User: The target is the cyanophage baseplate Pam3 plug gp18 domain-containing protein from Kingella.

Target sequence: MLALTLADANDFVIEAELDGAEYALHFAWNDENSYWALGLENADGVMQFEGLRICPNVDILAGLRYLDVPQGVLFCDGEPDRMAFVDERAQMIYAGADDVFV

Starting antibody Fv, with heavy (H:) and light (L:) chains each numbered sequentially: VH: EVQLVESGGGVVQPGRSLRLSCAASGFTFRIAYMHWVRQAPGKGLEWVAVIRISESRKYYADSVKGRFTISRDNSKSTLYLQMNNLRAEDTAVYYCARVEFSLDESSGYITMFLAYWGQGTLVTVSS VL: QSVLTQPPSVSAAPGQKVTISCSGSSSNSRDFRVSWYQQLPGTAPKLLIYDNNKRPSGIPDRFSGSKSGTSATLGITGLQTGDEADYYCGTWGDDFIDYVFGGGTKLTVL

This is the structural model for those sequences.
């Protein structure tokens, strides 16, 4: 498993190597409805999805694996309120092919 | 193949300190969530502490907050529990445990559970 | 969820069925998800059931789990004398940070 390093901003993009491929993850705080929205670009810079609400402890990529996205499990460990990533009360985690998921 | 071996238990007087170790093998230690769980003689299981991937992600039971510190050394694949200001009620067998995750594909929910346990090490606090 | 309640003991004859309950005091977390642990006399706990009703490899199918709301049940059929043990339920706390055990249930096979 890999814990993603997130920025202290309302909108940001991080680059991550997941299962040997590069992705760009877009995080945007929806202030009106109080949630983080996620978007993902593949290695060619093509947006695969955007505006997906991050909920805690669910398989975020469920139903999206027909797109060019990582095939492991991406999830949020903890409640992702506005300051949760900065305060390390929540963490974005990627579990790849060699990780322990039963 | 997964192995967890606790050590460092013994008999100590109240107010003293001990450090427990848990040597891990057979899995990628640096990414594992690790717990300490204790069991007083003739009593049930009591959760003590957790450490996750990040060192800032460590949490404690109320009964041990401020006295116990969980830590890990990923280069040695070893989990630690530093126990300070020991009390008689800390007398217990101490287990380390490794978390596994489950994905329920129908709901998409992820949960954690204590899949592997060490044999335990006994700490006795008596005057 | 800060407390899980189990009966202190249950008993049944060899070959019979027994159930062990585990009740939470709250269901305000996303979903109540329970694991069951078996502790044979003089040994470390062992995972018996995870995610309410799933068996790890090597656990016979006479052990089963179920859940309704904030109440979980471990079922054991075809009881054997080797099933005498303490049984604990466990789950995440309400904040998904800490782990909580039930008080344990001592199973006697008479």
């Amino acid at each position: 498993m890999l814990a993603l390093t997130l920025a202290d901003a309302n909108d940001f993009v991080i680059e991550a190597e997941l299962d040997g491929a590069e992705y760009a993850l877009h995080f945007a705080w929806n202030d009106e409805n109080s949630y983080w929205a996620l978007g993902l670009e593949n290695a060619d810079g093509v947006m695969q999805f955007e505006g997906l609400r991050i909920c805690p402890n669910v398989d975020i990529l469920a139903g999206l694996r027909y797109l060019d996205v990582p095939q492991g499990v991406l999830f949020c460990d903890g409640e992702p309120d506005r300051m949760a990533f900065v305060d390390e009360r929540a963490q974005m985690i990627y579990a790849g092919a060699d990780d322990v998921f039963v | 193949e997964v192995q967890l071996v606790e050590s460092g238990g013994g008999v100590v007087q109240p107010g003293r300190s001990l450090r427990l170790s848990c040597a891990a093998s057979g899995f990628t230690f640096r990414i594992a969530y690790m717990h300490w769980v204790r069991q007083a003689p003739g009593k049930g299981l009591e959760w003590v502490a957790v450490i996750r991937i990040s060192e800032s992600r460590k949490y404690y039971a109320d009964s041990v907050k401020g006295r116990f510190t969980i830590s890990r050394d990923n280069s040695k694949s070893t989990l630690y529990l530093q126990m300070n200001n020991l009390r008689a009620e800390d007398t217990a067998v101490y287990y380390c445990a490794r978390v596994e995750f489950s994905l329920d594909e129908s709901s998409g929910y992820i949960t954690m559970f204590l899949a592997y346990w060490g044999q335990g090490t006994l700490v006795t606090v008596s005057s | 969820q800060s407390v899980l309640t189990q009966p202190p003991s249950v008993s049944a004859a060899p070959g019979q069925k027994v159930t062990i309950s585990c009740s939470g005091s709250s269901s305000n977390s996303r979903d109540f998800r329970v694991s069951w642990y078996q502790q044979l006399p003089g040994t470390a706990p062992k995972l018996l059931i995870y995610d309410n009703n799933k068996r790890p490899s090597g656990i016979p199918d006479r052990f089963s789990g179920s859940k309704s709301g904030t109440s979980a049940t471990l079922g054991i059929t075809g009881l054997q004398t080797g099933d005498e043990a303490d049984y604990y339920c466990g789950t995440w706390g309400d904040d998904f940070i800490d782990y909580v055990f039930g008080g344990g249930t001592k199973l006697t096979v008479l």

All structures and outcomes here are computed predictions, not measurements.

In which direction do H:serine 54 to glutamate and H:isoleucine 110 to histidine push binding?

Model: Sharply downward, by prediction. H:Ile110 in CDR-H3 rests against target Asn57, Val58, Phe75 and Phe101, while H:Ser54 in CDR-H2 grazes target Glu88 and Gln91. Polar histidine may suit that largely hydrophobic patch poorly, but the variant cannot be placed reliably, so the cause is uncertain.

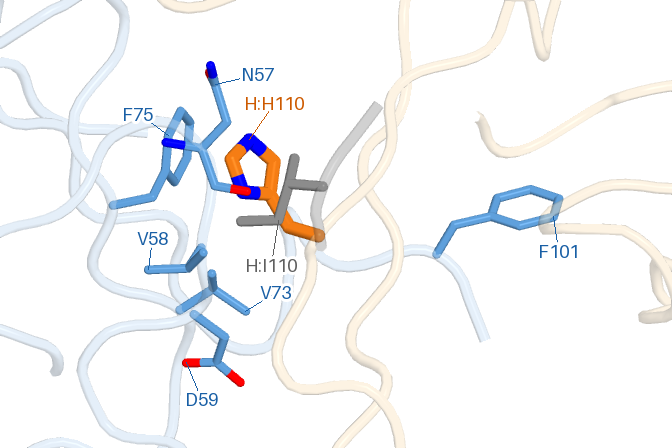
H:isoleucine 110 to histidine, old side chain gray and new orange, with target residues including Val58, Phe75 and Phe101 in blue. Dashes in these pictures mark polar contacts in a single prediction; the text counts only contacts that most of the models share.

User: Would H:tyrosine 33 to valine and H:serine 102 to lysine compromise the binder's hold?

Model: Yes, severely, in the model. H:Tyr33 in CDR-H1 lies against target Met1 and hydrogen-bonds to target Asp77; valine, short and without a hydroxyl, makes no lasting contact. H:102 stays marginal either way, so losing the tyrosine is the likelier cause.

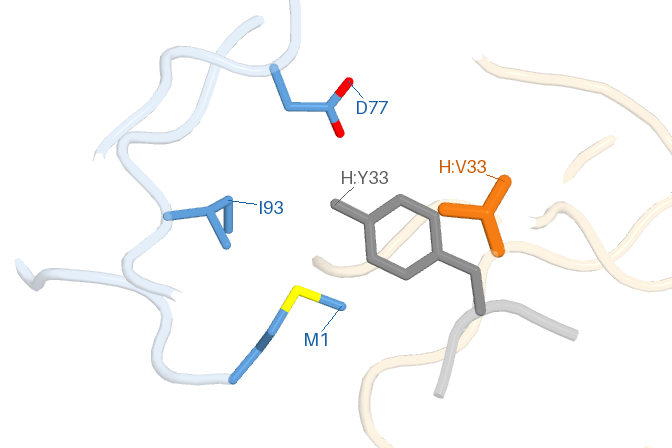
H:tyrosine 33 to valine, with target Met1, Asp77 and Ile93.

User: Does H:serine 56 to aspartate with L:phenylalanine 96 to methionine improve binding, or is it a liability?

Model: Neither; it's predicted to be neutral. H:56 trades a hydrogen bond to target Glu88 for a like charge beside it, while L:Met96 in CDR-L3 settles against target Asn57 and Gly78, where phenylalanine made little contact. The effects may cancel.

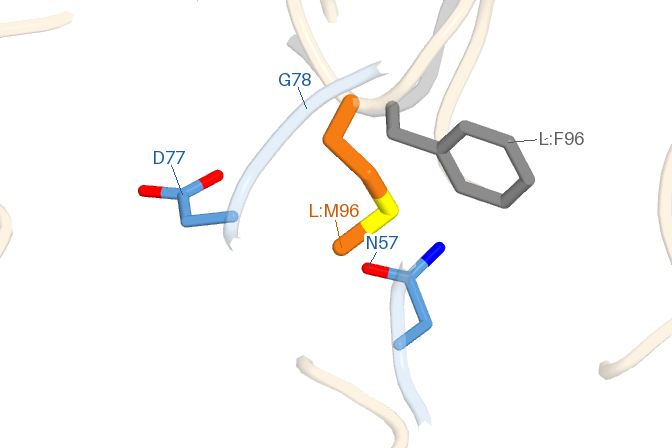
L:phenylalanine 96 to methionine, with target Asn57, Asp77 and Gly78.

User: Which way do H:serine 54 to arginine and H:serine 102 to leucine move binding?

Model: Downward, in the prediction. Both serines hardly reach the target, whereas the arginine hydrogen-bonds to target Ala3, Leu4 and Thr5, and the leucine meets target Val102. H:Tyr33 does lose target Met1, but the contacts don't clearly explain the decline.

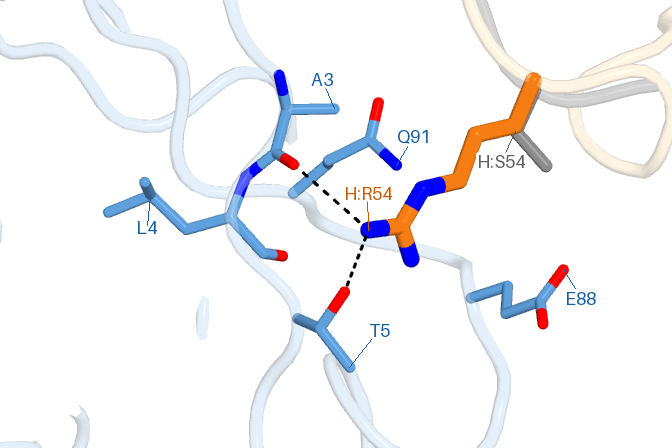
H:serine 54 to arginine, with target Ala3, Leu4, Thr5 and Gln91.

User: Would H:isoleucine 53 to leucine and H:glutamate 100 to glutamine loosen the hold?

Model: Unlikely; it is predicted to tighten, and this becomes the working design. H:Leu53 keeps the contact with target Met1. H:Gln100 retains target Val102, adds Val100 and hydrogen-bonds to the Asp99 backbone. Removing a negative charge near this acidic tail plausibly helps, though neither mutation is tested alone.

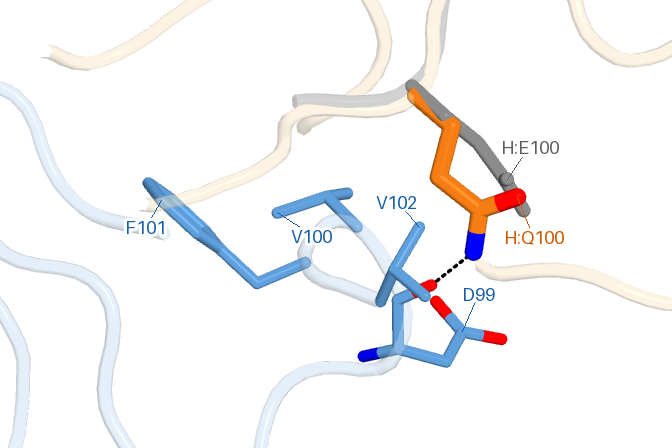
H:glutamate 100 to glutamine, with target Asp99, Val100 and Val102.

User: Is H:arginine 52 to leucine with L:tyrosine 50 to phenylalanine an improvement or a liability?

Model: It's a predicted liability. Leucine cannot replace the salt bridge from H:Arg52 to target Asp77, while framework position L:50 touches target Val102 with either ring. The lost charge pairing is the more obvious suspect.

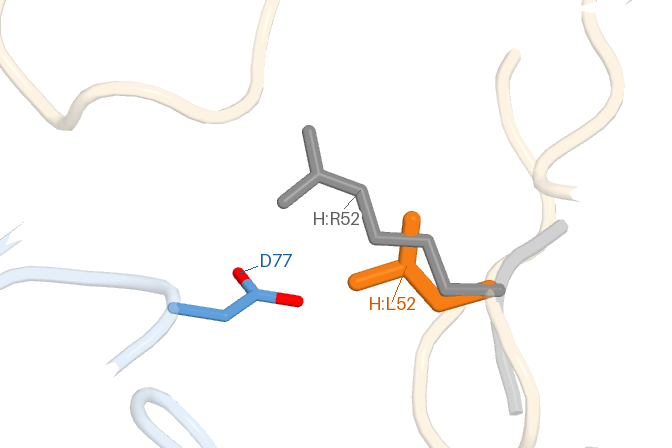
H:arginine 52 to leucine, with target Asp77.

User: Where do H:glutamine 100 to tyrosine and H:glycine 108 to tyrosine send binding?

Model: Downward, as modelled. H:Tyr100 leans on target Phe101, giving up glutamine's contacts with target Asp99, Val100 and Val102. H:Tyr108 keeps the backbone bond to target Asp59 and adds Ala62. The added bulk may unsettle CDR-H3 along the target's tail.

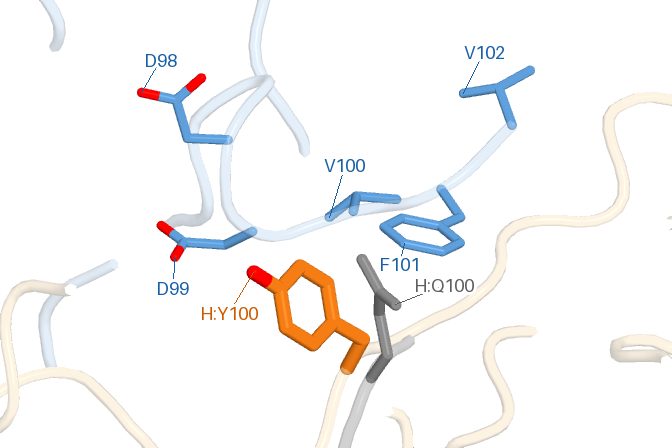
H:glutamine 100 to tyrosine, with target Asp98 through Val102.

User: Would H:serine 54 to glutamate and H:serine 56 to lysine weaken the grip?

Model: Unlikely; the computed grip stays about the same. In the working design both serines hydrogen-bond to target Glu88. Those bonds go, but H:Lys56 still lies against that residue and H:Tyr59 gains a bond to its backbone, suggesting the serine bonds are replaceable. Tolerance of H:Glu54 here also points toward H:His110 as the first variant's problem.

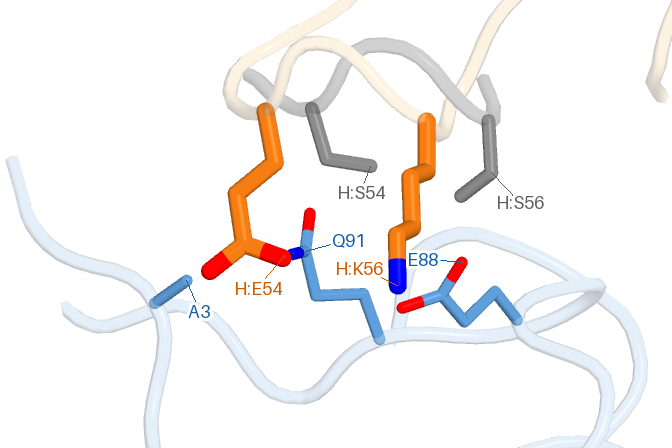
H:serine 54 to glutamate and H:serine 56 to lysine, with target Ala3, Glu88 and Gln91.

User: Do H:tyrosine 33 to glutamate and H:arginine 57 to lysine help binding or hurt it?

Model: They hurt predicted binding badly. H:Glu33 puts a negative charge beside target Asp77, where tyrosine offered a hydrogen bond. H:Lys57 drops arginine's salt bridge to the same aspartate and lies against target Asp87 and Glu88, and the binder shifts position. Repulsion and lost anchoring probably combine.

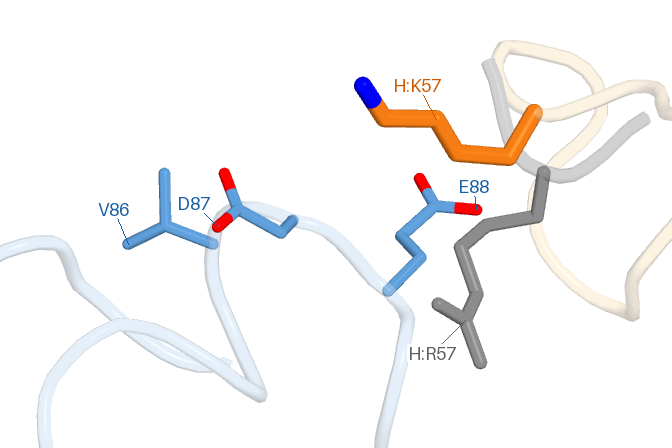
H:arginine 57 to lysine, with the old binder overlaid on the new pose near target Val86, Asp87 and Glu88.

User: In which direction do H:phenylalanine 101 to glutamine and H:leucine 103 to glycine push binding?

Model: Downward, the prediction says. H:Gln101 keeps target Met1 and Phe101 but loses Phe75 and Val100. H:Gly103 gains a backbone bond to target Val102 yet forfeits leucine's packing against Asp59 and Phe101. This surface seems to favor substantial hydrophobic side chains.

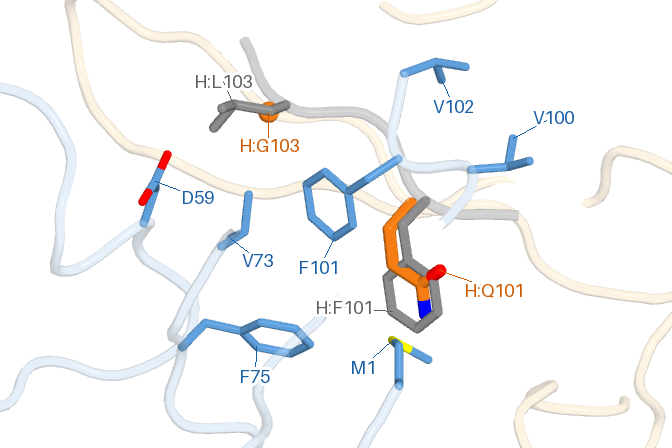
H:phenylalanine 101 to glutamine and H:leucine 103 to glycine, with target Met1, Asp59, Phe75 and Phe101.

User: Would H:serine 102 to threonine and H:leucine 103 to isoleucine compromise the hold?

Model: Unlikely; it is expected to stay about the same. H:102 remains peripheral, and H:Ile103 preserves leucine's contacts with target Asp59 and Phe101 while adding Val73. Both mutations conserve the chemistry, which may explain the tolerance.

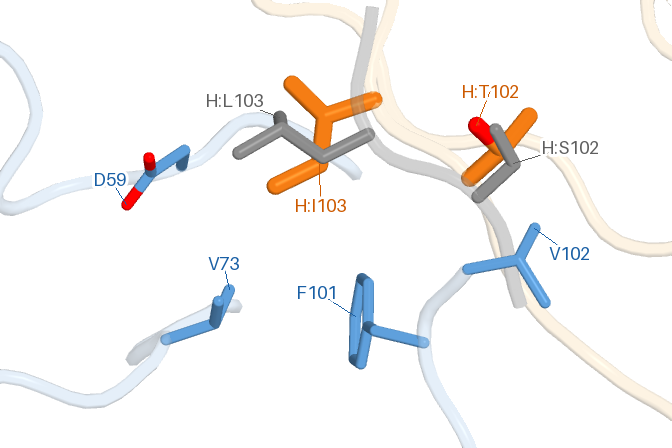
H:leucine 103 to isoleucine and H:serine 102 to threonine, with target Asp59, Val73, Phe101 and Val102.

User: Does H:arginine 52 to lysine with L:phenylalanine 96 to tyrosine improve binding, or is it a liability?

Model: It improves predicted binding, and both mutations join the working design. Unlike the earlier leucine, H:Lys52 preserves the salt bridge to target Asp77. L:Tyr96 sits against target Pro56 and Asn57, where phenylalanine only brushed Asn57. That fuller packing may help, but the credit cannot be divided.

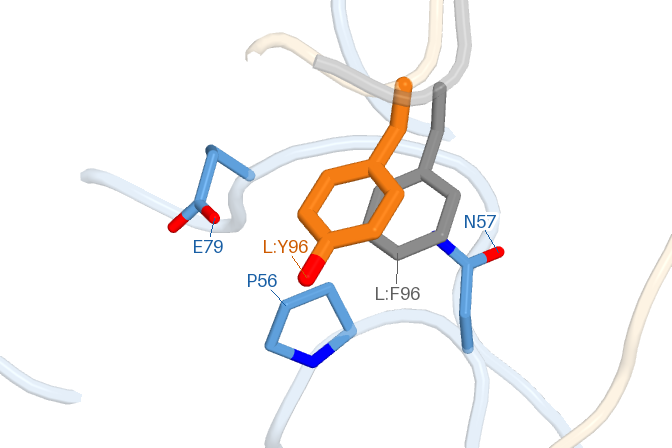
L:phenylalanine 96 to tyrosine, with target Pro56, Asn57 and Glu79.

User: Which way does binding go with H:tyrosine 109 to tryptophan and L:tyrosine 50 to phenylalanine?

Model: Downward, as computed. The new rings keep the old partners, target Val58 and Val102 respectively, so the local contacts offer no explanation. Elsewhere, H:Ile31 and H:Arg98 lose contact with the target's tail.

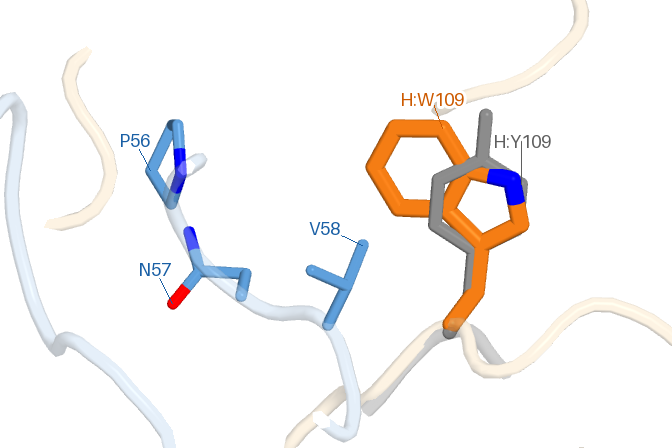
H:tyrosine 109 to tryptophan, with target Pro56, Asn57 and Val58.

User: Would H:phenylalanine 101 to isoleucine and H:leucine 103 to alanine loosen the grip?

Model: Yes, a looser grip is predicted. H:Ile101 gains target Val73 and Ala95 but no longer presses on Met1 or Phe101, and its backbone bonds change partners. H:Ala103 also loses target Phe101. Size and shape appear to matter here, beyond hydrophobicity.

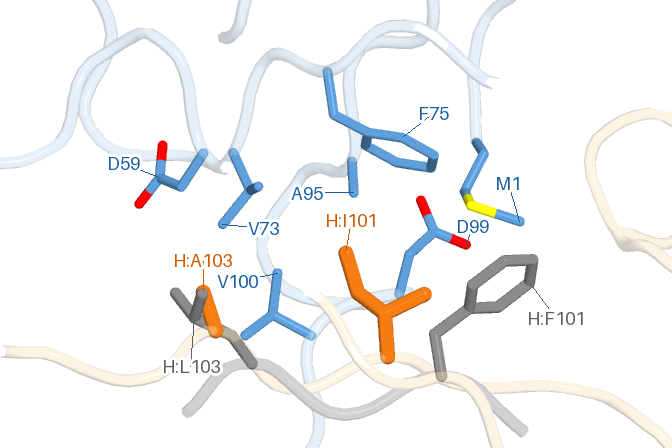
H:phenylalanine 101 to isoleucine and H:leucine 103 to alanine, with target Met1, Val73, Phe75 and Ala95.

User: Are H:serine 56 to glutamine and H:arginine 57 to lysine a gain or a liability?

Model: A liability, by prediction. H:Gln56 touches target Glu88 without serine's hydrogen bond. H:Lys57 stays against target Glu88 and Gln91 but, despite its charge, loses the salt bridge to Asp77. No new bridge replaces it, which may account for the decline.

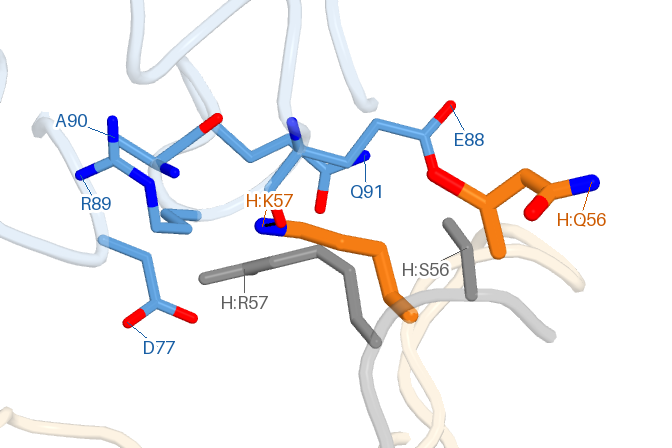
H:arginine 57 to lysine and H:serine 56 to glutamine, with target Asp77, Glu88 and Gln91.

User: Where do H:serine 54 to asparagine and H:serine 102 to methionine push binding?

Model: Downward, in the model. H:Asn54 loses serine's hydrogen bond to target Glu88, and H:Met102, like serine, only skims target Phe101. That bond was dispensable before, so the cause may be indirect: H:Tyr33 slips off target Met1, and H:Ile31 off the tail. The contacts don't settle it.

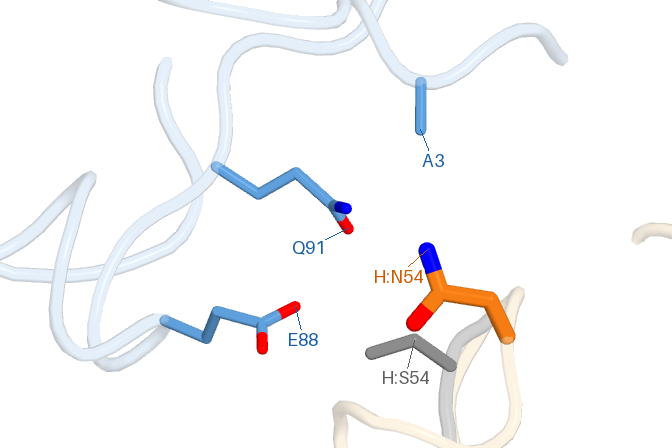
H:serine 54 to asparagine, with target Ala3, Glu88 and Gln91.

User: Would H:arginine 57 to methionine and L:tryptophan 92 to arginine compromise the hold?

Model: Unlikely; the modelled hold tightens, making this the working design. H:Met57 gives up the salt bridge to target Asp77 and simply rests on Gln91. However, L:Arg92 now bridges to target Asp77 from CDR-L3 and hydrogen-bonds to Asn57, which tryptophan merely lay against. H:Lys52 and H:Tyr59 also gain bonds to target Gln91. The pair seems to hand the charge pairing from one chain to the other.

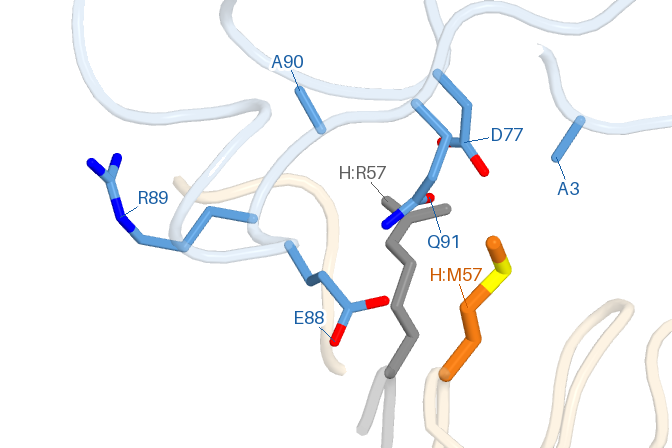
H:arginine 57 to methionine, with target Asp77, Glu88 and Gln91.

User: Does H:tyrosine 33 to serine with L:tyrosine 50 to phenylalanine improve binding, or is it a liability?

Model: It's a large predicted liability. H:Ser33 loses tyrosine's contacts with target Met1 and Asp77, while L:Phe50 still meets target Val102. The new bonds to target Gln91 also vanish. As with valine and glutamate at H:33, the missing ring and its far-reaching hydroxyl probably matter most.

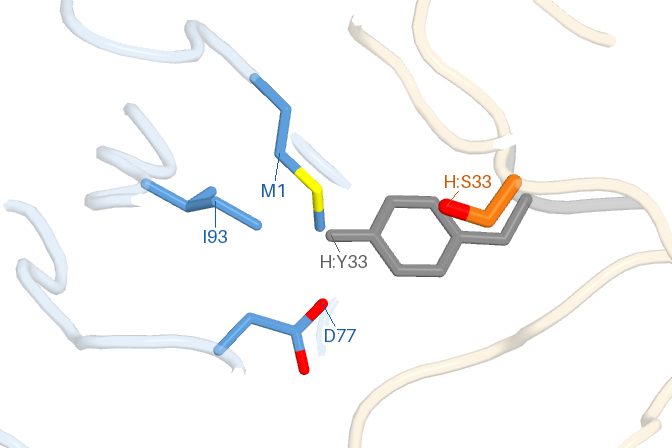
H:tyrosine 33 to serine, with target Met1, Asp77 and Ile93.

User: Which design comes out best overall?

Model: The one carrying H:isoleucine 53 to leucine, H:glutamate 100 to glutamine, H:arginine 52 to lysine, L:phenylalanine 96 to tyrosine, H:arginine 57 to methionine and L:tryptophan 92 to arginine. It is predicted to bind far better than the starting design, with a confidently modelled interface.

Final sequence: VH: EVQLVESGGGVVQPGRSLRLSCAASGFTFRIAYMHWVRQAPGKGLEWVAVIKLSESMKYYADSVKGRFTISRDNSKSTLYLQMNNLRAEDTAVYYCARVQFSLDESSGYITMFLAYWGQGTLVTVSS VL: QSVLTQPPSVSAAPGQKVTISCSGSSSNSRDFRVSWYQQLPGTAPKLLIYDNNKRPSGIPDRFSGSKSGTSATLGITGLQTGDEADYYCGTRGDDYIDYVFGGGTKLTVL

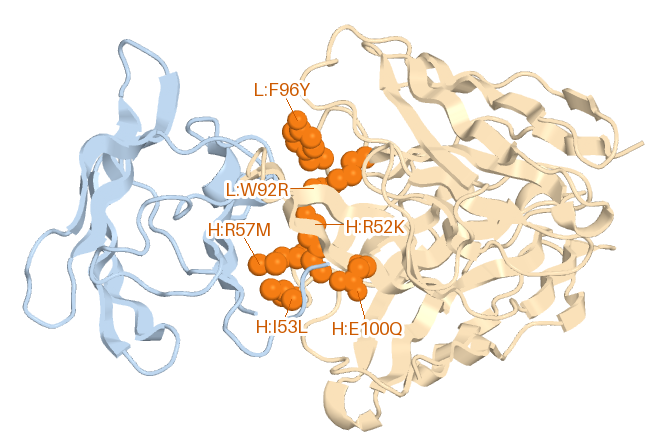
The final complex, target pale blue and binder pale orange, with side chains that differ from the start as orange spheres.

User: What does this target want from a binder?

Model: The predictions favor surrounding target Asp77 with a tyrosine at H:33 and two positive partners, here H:Lys52 and L:Arg92. They also favor substantial hydrophobic side chains over the patch around target Phe75 and Phe101: H:Phe101, H:Ile110, and leucine or isoleucine at H:103. Backbone bonds from CDR-H3 to target Asn57, Asp59 and Val102 flank that patch. Neutral H:Gln100 beside the acidic tail, H:Leu53 on the target's N-terminus and L:Tyr96 against target Pro56 each accompany a gain, though always as half of a pair.

The predictions argue against replacing H:Tyr33, removing a salt bridge to target Asp77 without supplying another, and making the hydrophobic CDR-H3 residues smaller or polar. Phenylalanine at L:50 appears only in losing variants, but is never tested alone. At the rim, H:54, H:56 and H:102 tolerate some changes, yet no variant that enlarges them improves predicted binding.